# Point mutations in a minibinder against a Megamimivirinae ankyrin repeat protein

The binder, a 64-residue helical miniprotein, covered a largely hydrophobic surface near the N terminus of an ankyrin repeat protein from Megamimivirinae. This surface was formed by short helices and the loops adjoining them. All structures and binding outcomes described here were predicted computationally, and none was measured experimentally.

Target sequence: MMKMIIDNGFKVPYDTCMKIACKNGSLDVVKFLVEGKYYTYKLCEHCAVTLAFEHNHVDILKYLIDNNYIKYNVRFLLKSIELVMNRKYYDSLIYISTLSNFNKSKIIMVAKKNQIDVRDIFANIKLKYIYF

Starting binder sequence: GPPPSPALVRRVVRVERAVRRRYRDPSARAIARMFALLVLETDDPEYRAEFEAFADEVLAEDDD

In silico complex, binder last:
Amino acid sequence: MMKMIIDNGFKVPYDTCMKIACKNGSLDVVKFLVEGKYYTYKLCEHCAVTLAFEHNHVDILKYLIDNNYIKYNVRFLLKSIELVMNRKYYDSLIYISTLSNFNKSKIIMVAKKNQIDVRDIFANIKLKYIYF
Amino acid sequence: GPPPSPALVRRVVRVERAVRRRYRDPSARAIARMFALLVLETDDPEYRAEFEAFADEVLAEDDD
């Protein structure tokens, strides 16, 4: 019945739904859209995923990145670090620190650029900062 | 946009509760949440009409 309502030409704005779900932290909607192939995440990863970063929804970030539903690169990683560091979203920063292209120098570089005390950052994400 | 009316919020809560109570399919809950997000986060008459059609169908079987 529910699927039949959607399949009967009901015009669902899936892109809008994905953005709002990422903004509001509705992981179940994100999963439905992606797993049902109602939303195909391609080159526009900064639209919806950036909203999840901006609102500290680590569960959505982890789901999308760990399951390879989005592509990310070093440039996107650095932008994400800067965003969550300036907003003090330490849960998101802890998750970012588990990614394969992460290293401590990226945190140090972004912290210096933004005049943030790097020791405070490492204390909040429970990584030992080794000076140098 | 303007905040949703209390009446709309109550109707959304009732619809989501009815879906959660009657349908075991996780897709049904996601669809209900999707319509809730659309109608509460936008001020679009078309999305409101789509939500009301969805609500009418869901609540017709749970007309208590």
């Amino acid at each position: 019945m529910m699927k039949m309502i959607i399949d009967n030409g009901f015009k669902v704005p899936y892109d809008t739904c994905m953005k709002i779900a990422c903004k509001n932290g509705s992981l179940d909607v994100v999963k439905f859209l992606v797993e049902g192939k109602y939303y195909t995440y391609k080159l526009c990863e900064h639209c919806a995923v950036t909203l999840a970063f901006e609102h500290n929804h680590v569960d959505i970030l982890k789901y999308l990145i760990d399951n390879n539903y989005i592509k990310y690169n070093v440039r996107f990683l650095l932008k994400s670090i800067e965003l969550v560091m300036n907003r003090k979203y330490y849960d998101s920063l802890i998750y970012i620190s588990t990614l394969s292209n992460f290293n401590k120098s990226k945190i140090i570089m972004v912290a210096k650029k933004n005049q943030i005390d790097v020791r405070d950052i490492f204390a909040n994400i429970k990584l030992k900062y080794i000076y140098f | 946009g303007p905040p949703p009316s209390p009446a709309l919020v109550r109707r959304v809560v009732r619809v989501e509760r009815a879906v959660r109570r009657r349908y075991r399919d996780p897709s049904a809950r996601a669809i209900a949440r999707m319509f809730a997000l659309l109608v509460l986060e936008t001020d679009d008459p078309e999305y409101r009409a789509e939500f009301e059609a969805f609500a009418d169908e869901v609540l017709a079987e749970d007309d208590d």

Binder helix 2 supplied most of the starting contacts, with helix 3 alongside it. Each mutant was compared with the baseline, meaning the best design up to that point.

## 1. V12A

The V12A mutation was predicted to compromise affinity severely. Binder V12, in helix 1, had no stable target contact, yet the mutant could not be placed reliably on the target. The smaller alanine may have weakened the binder's own packing.

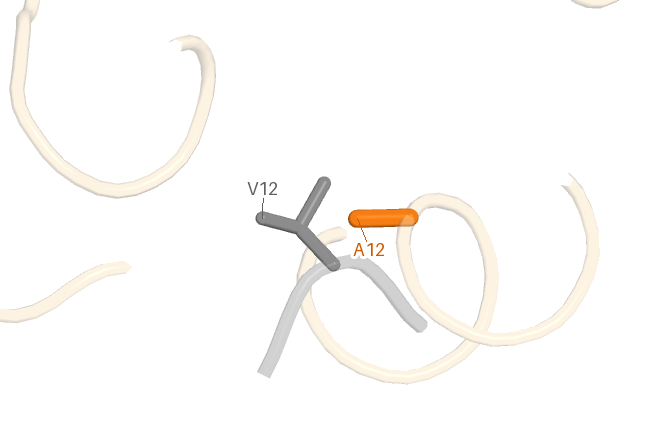
V12A, with the old side chain gray and the new one orange; target residues, blue in other close-ups, are too distant to appear. In every panel, a dashed line is a polar contact in that particular model; the text follows the consensus of the predictions, so the two can differ.

## 2. A28I

Applied to this binder, A28I was predicted to be highly detrimental to binding. Binder A28, in helix 2, only grazed target M2, and with isoleucine no dependable binding arrangement emerged. The position probably lacked room for a larger, branched side chain.

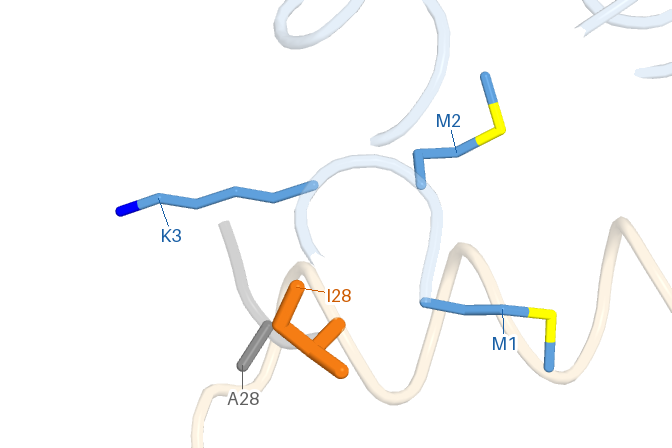
A28I beside target M1, M2 and K3.

## 3. S27E

The S27E mutant, modelled in complex with the target, was seemingly no different as a binder. Serine and glutamate both lay against target F32 from this helix 2 position, suggesting that the added length and charge were tolerated but offered little. S27 was retained.

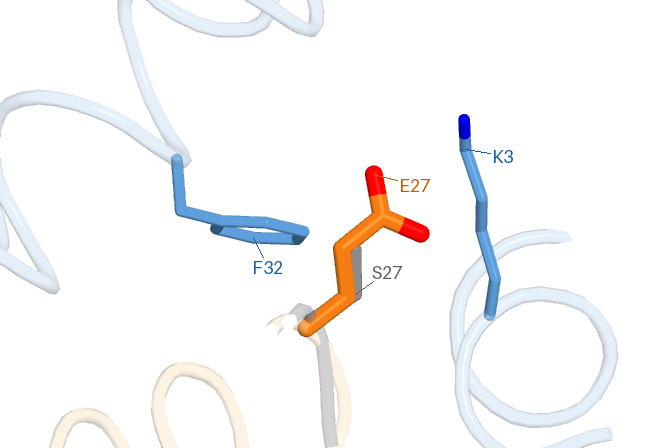
S27E with target K3 and F32.

## 4. E41A

The E41A mutant was built from the baseline and was predicted to be much the weaker binder. Binder E41, in helix 2, rested on target I20, whereas the mutant had no well-defined placement. Alanine presumably lacked both the reach to cover I20 and a group able to engage polar neighbours.

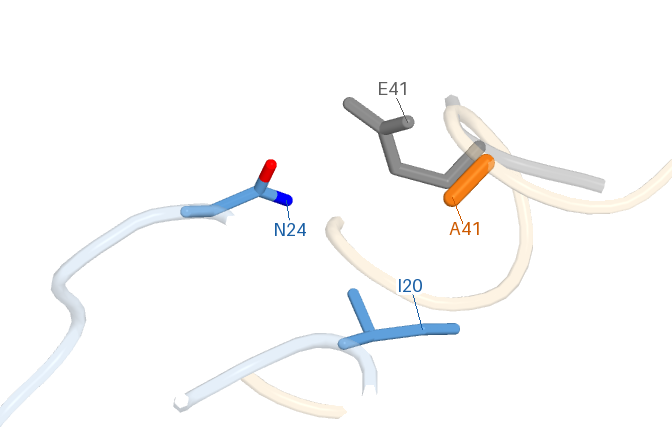
E41A with target I20 and N24.

## 5. M34L

The M34L mutation compromised predicted affinity. Binder M34, midway along helix 2, packed against target V12 and C17, and the leucine mutant gave no reliable complex. Since both side chains are hydrophobic, shape was the likely cause: flexible, unbranched methionine can enter spaces that leucine cannot.

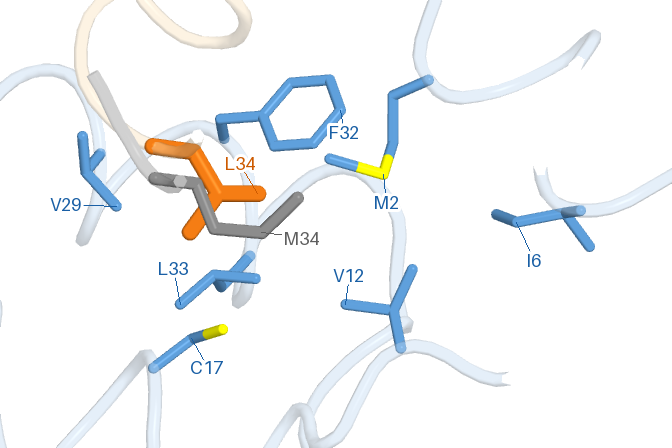
M34L among target residues including V12, C17, V29 and F32.

## 6. E50P

Applied to this binder, E50P was predicted to be beneficial for binding. Proline kept the contact that glutamate had made from helix 3 to target F10. Elsewhere, binder M34 gained target V29, binder F35 gained target I5, and binder F54 gained target M1. Proline may have suited the aromatic F10 better than a charged residue, or adjusted the helix so that other hydrophobic groups seated more closely. E50P was carried forward.

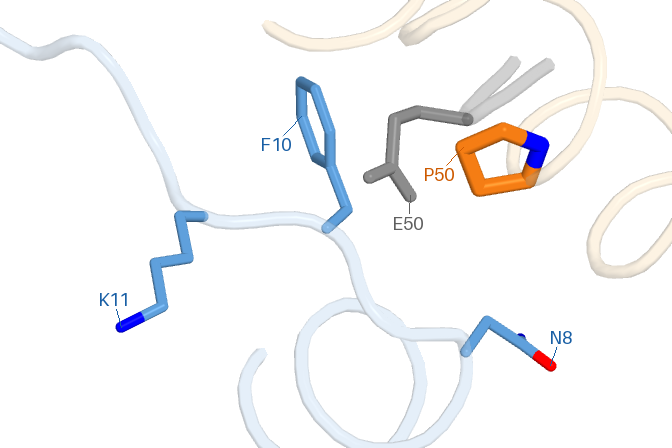
E50P with target N8, F10 and K11.

## 7. R22N

The R22N mutant, modelled with the target, was seemingly a stronger binder. Neither residue at this helix 1 position touched the target consistently, so the contacts did not explain the gain. The baseline became R22N+E50P.

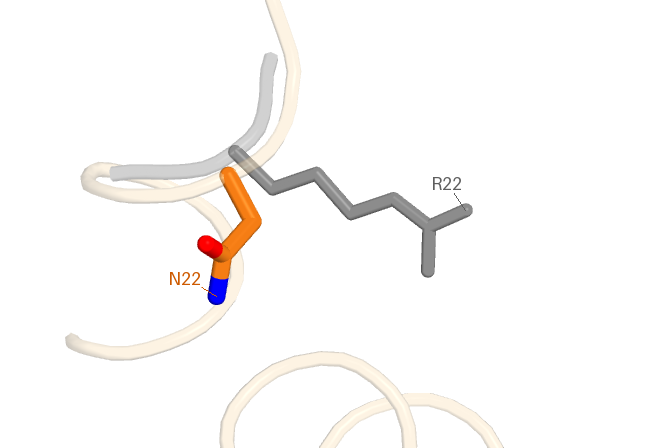
R22N, with no target residue near enough to be drawn.

## 8. E57Y

Built from the new baseline, the E57Y mutant was predicted to be neither stronger nor weaker. Tyrosine preserved the helix 3 contact with target M4. Binder M34 exchanged target V12 for F32 and L33, binder F35 exchanged target F10 for M2, and binder V19 lost target M1. These shifts may have cancelled out, and E57 was retained.

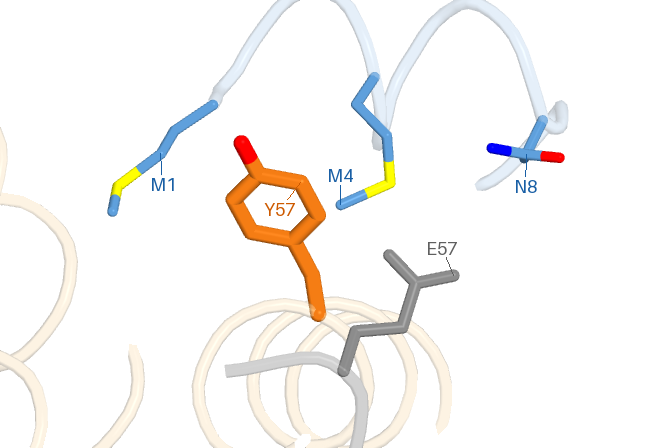
E57Y with target M1, M4 and N8.

## 9. A30Y

The A30Y mutation sharply reduced predicted affinity. Binder A30, in helix 2, sat against target F32, and the mutant could not be positioned with confidence. Tyrosine was probably too bulky for a spot where a methyl group had allowed close approach.

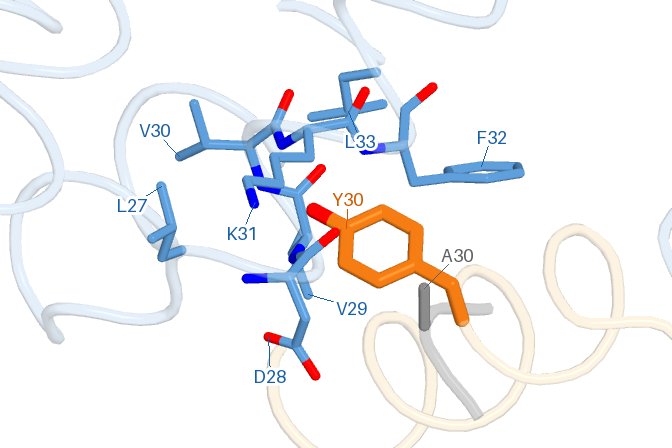
A30Y laid onto the earlier design's pose, with target residues L27 through L33.

## 10. P50E

Applied to the baseline, the reversion P50E was predicted to be strongly detrimental. Glutamate still touched target F10, but binder V19, M34 and L38 lost target M1, V29 and F10, respectively. Together with mutant 6, this suggested that proline supported packing well beyond its own contact. P50 stayed.

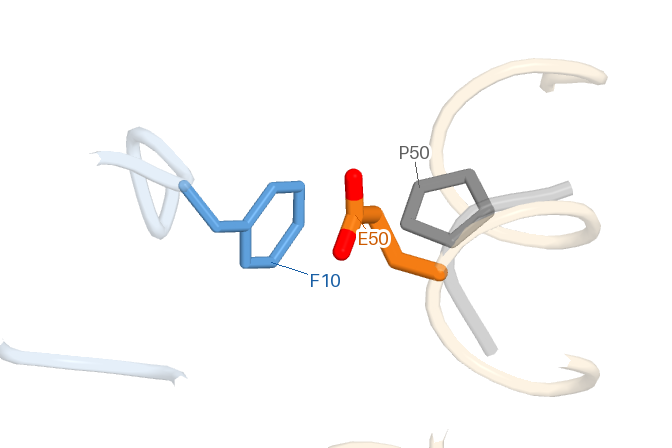
P50E with target F10.

## 11. Y47D

The Y47D mutant, modelled with the target, was seemingly a far weaker binder. Binder Y47, in helix 3, covered target loop residues F10 and P13, while aspartate yielded no trustworthy complex. A short, charged side chain was probably a poor replacement for a ring on this nonpolar patch.

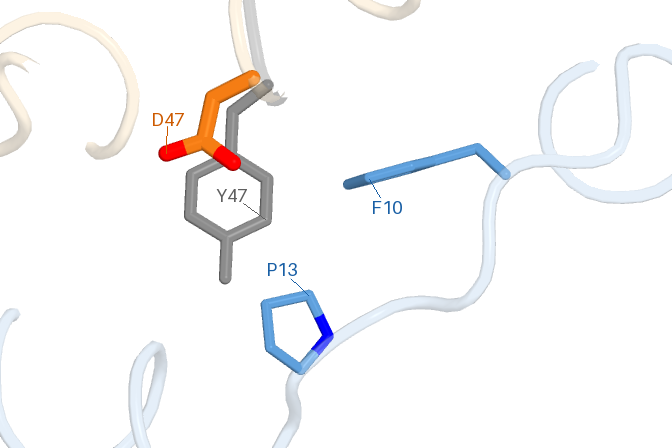
Y47D laid onto the earlier design's pose, with target F10 and P13.

## 12. A53R

The A53R mutant was built from the baseline and was predicted to be the stronger binder. Alanine and arginine alike only brushed target N8 from helix 3, leaving the gain without a clear explanation in the contacts. The baseline became R22N+E50P+A53R.

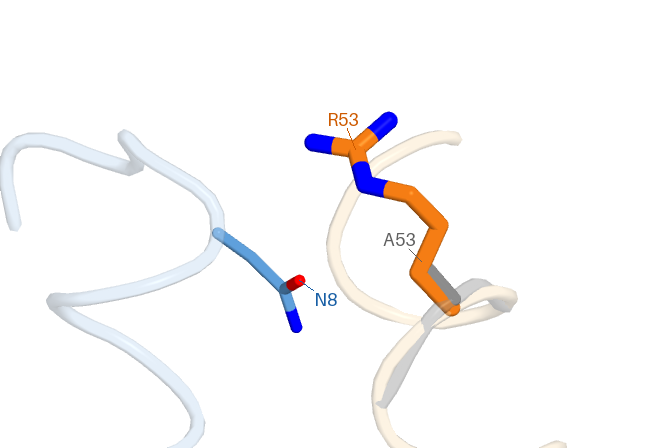
A53R with target N8.

## 13. E57R

The E57R mutation left predicted affinity essentially unchanged. Binder E57 packed against target M4 and, in this baseline, hydrogen-bonded to target N8. Arginine kept the packing but bonded to the M4 backbone instead, while binder M34 gained target L33. One hydrogen bond apparently substituted for another, and the mutation was not adopted.

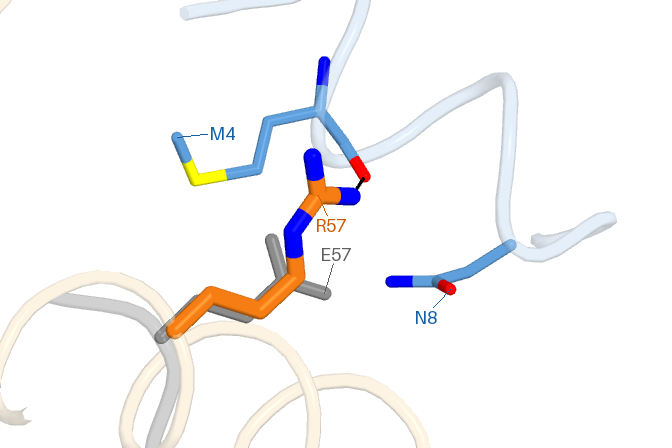
E57R with target M4 and N8.

## 14. A30F

Applied to this binder, A30F was predicted to be very detrimental to binding. Where alanine had touched only target F32, phenylalanine also reached M2 and L33. Binder R33 gained a hydrogen bond to target S26 and a salt bridge with target D28, and binder M34 gained target F10. However, binder S27 and I31 both lost target F32, and binder V19 lost target M1. As with A30Y, a large ring probably disturbed the close fit around F32, and the new contacts did not compensate.

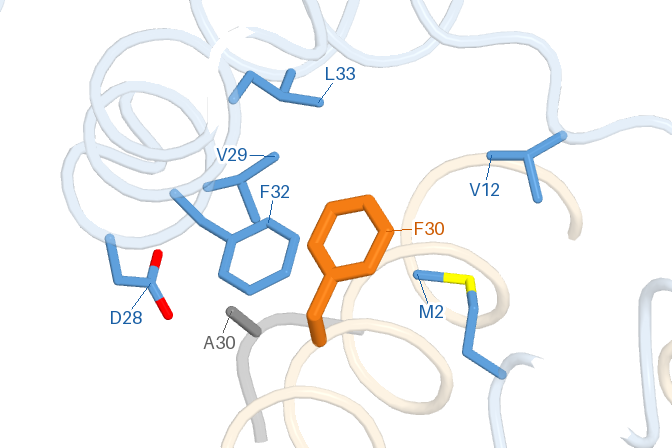
A30F among target residues including M2, D28, F32 and L33.

## 15. L37V

The L37V mutant, modelled with the target, appeared to be a much weaker binder. Binder L37, in helix 2, lay against target I20 and N24, and with valine no convincing bound arrangement was found. Valine is shorter and less favorable in helices, and either property could have contributed.

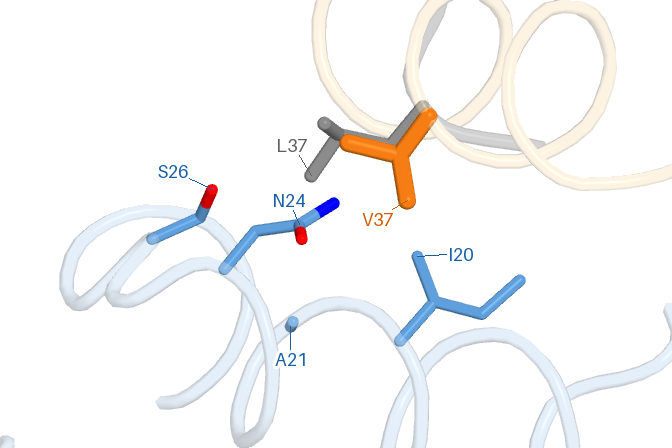
L37V with target I20, A21, N24 and S26.

## 16. L38Y

Built from the baseline, the L38Y mutant was predicted to bind about equally well. Tyrosine kept this helix 2 position's contacts with target F10, P13 and C17 and added T16. Binder Y47 lost target P13 but gained target G9 and a hydrogen bond to the backbone of target K11. Binder M34 gained target L33, and binder P50 lost target F10. The ring seemed to be accommodated by rearrangement without net benefit, so L38 was retained.

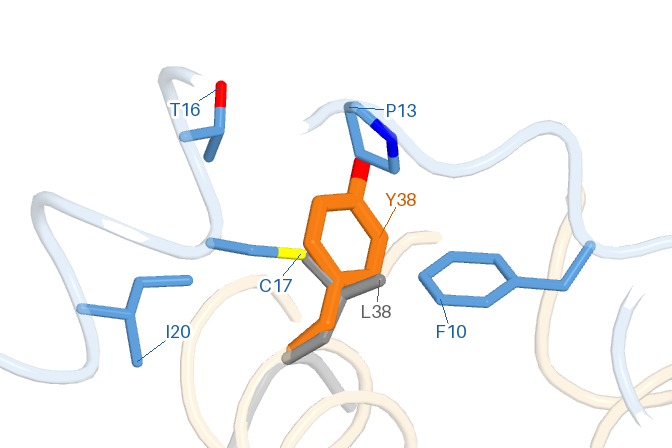
L38Y with target F10, P13, T16, C17 and I20.

## Final design and target preferences

The best design was R22N+E50P+A53R. Its interface was modelled with confidence, and it was predicted to bind far better than the starting binder.

Final binder sequence: GPPPSPALVRRVVRVERAVRRNYRDPSARAIARMFALLVLETDDPEYRAPFERFADEVLAEDDD

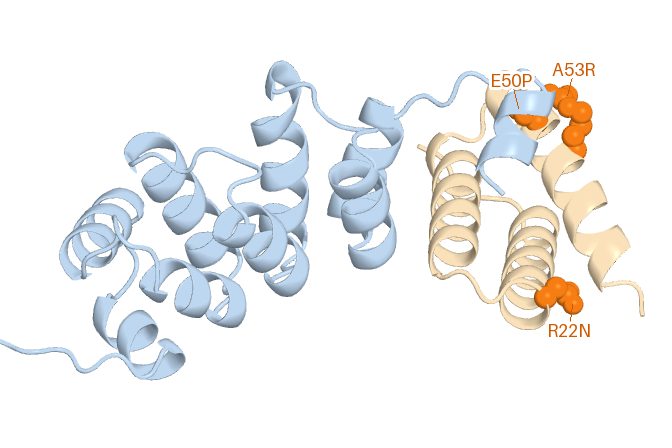
The final complex, with the target pale blue, the binder pale orange and the R22N+E50P+A53R side chains as orange spheres.

The predictions favored a closely fitted, mostly hydrophobic face on binder helix 2. This meant small alanines at 28 and 30, with I31 beside them on target M1, M2 and F32. It also meant flexible methionine at 34 against target V12, C17 and V29, and leucine at 37 against target I20 and N24. Glutamate was favored at 41, where in the final model it touched target I20, formed a salt bridge with target K23 and hydrogen-bonded to target N24.

On helix 3, the predictions favored tyrosine at 47 over target F10 and P13, and proline at 50 against F10. Binder F35 and F54 added aromatic packing but were not varied. Binder N22 and R53 helped despite little or no target contact, while positions 27, 38 and 57 tolerated the substitutions tried.

The predictions argued against adding bulk at binder positions 28 and 30, replacing methionine with leucine at 34, shortening the side chains at 12, 37 and 41, and placing acidic residues at 47 or 50.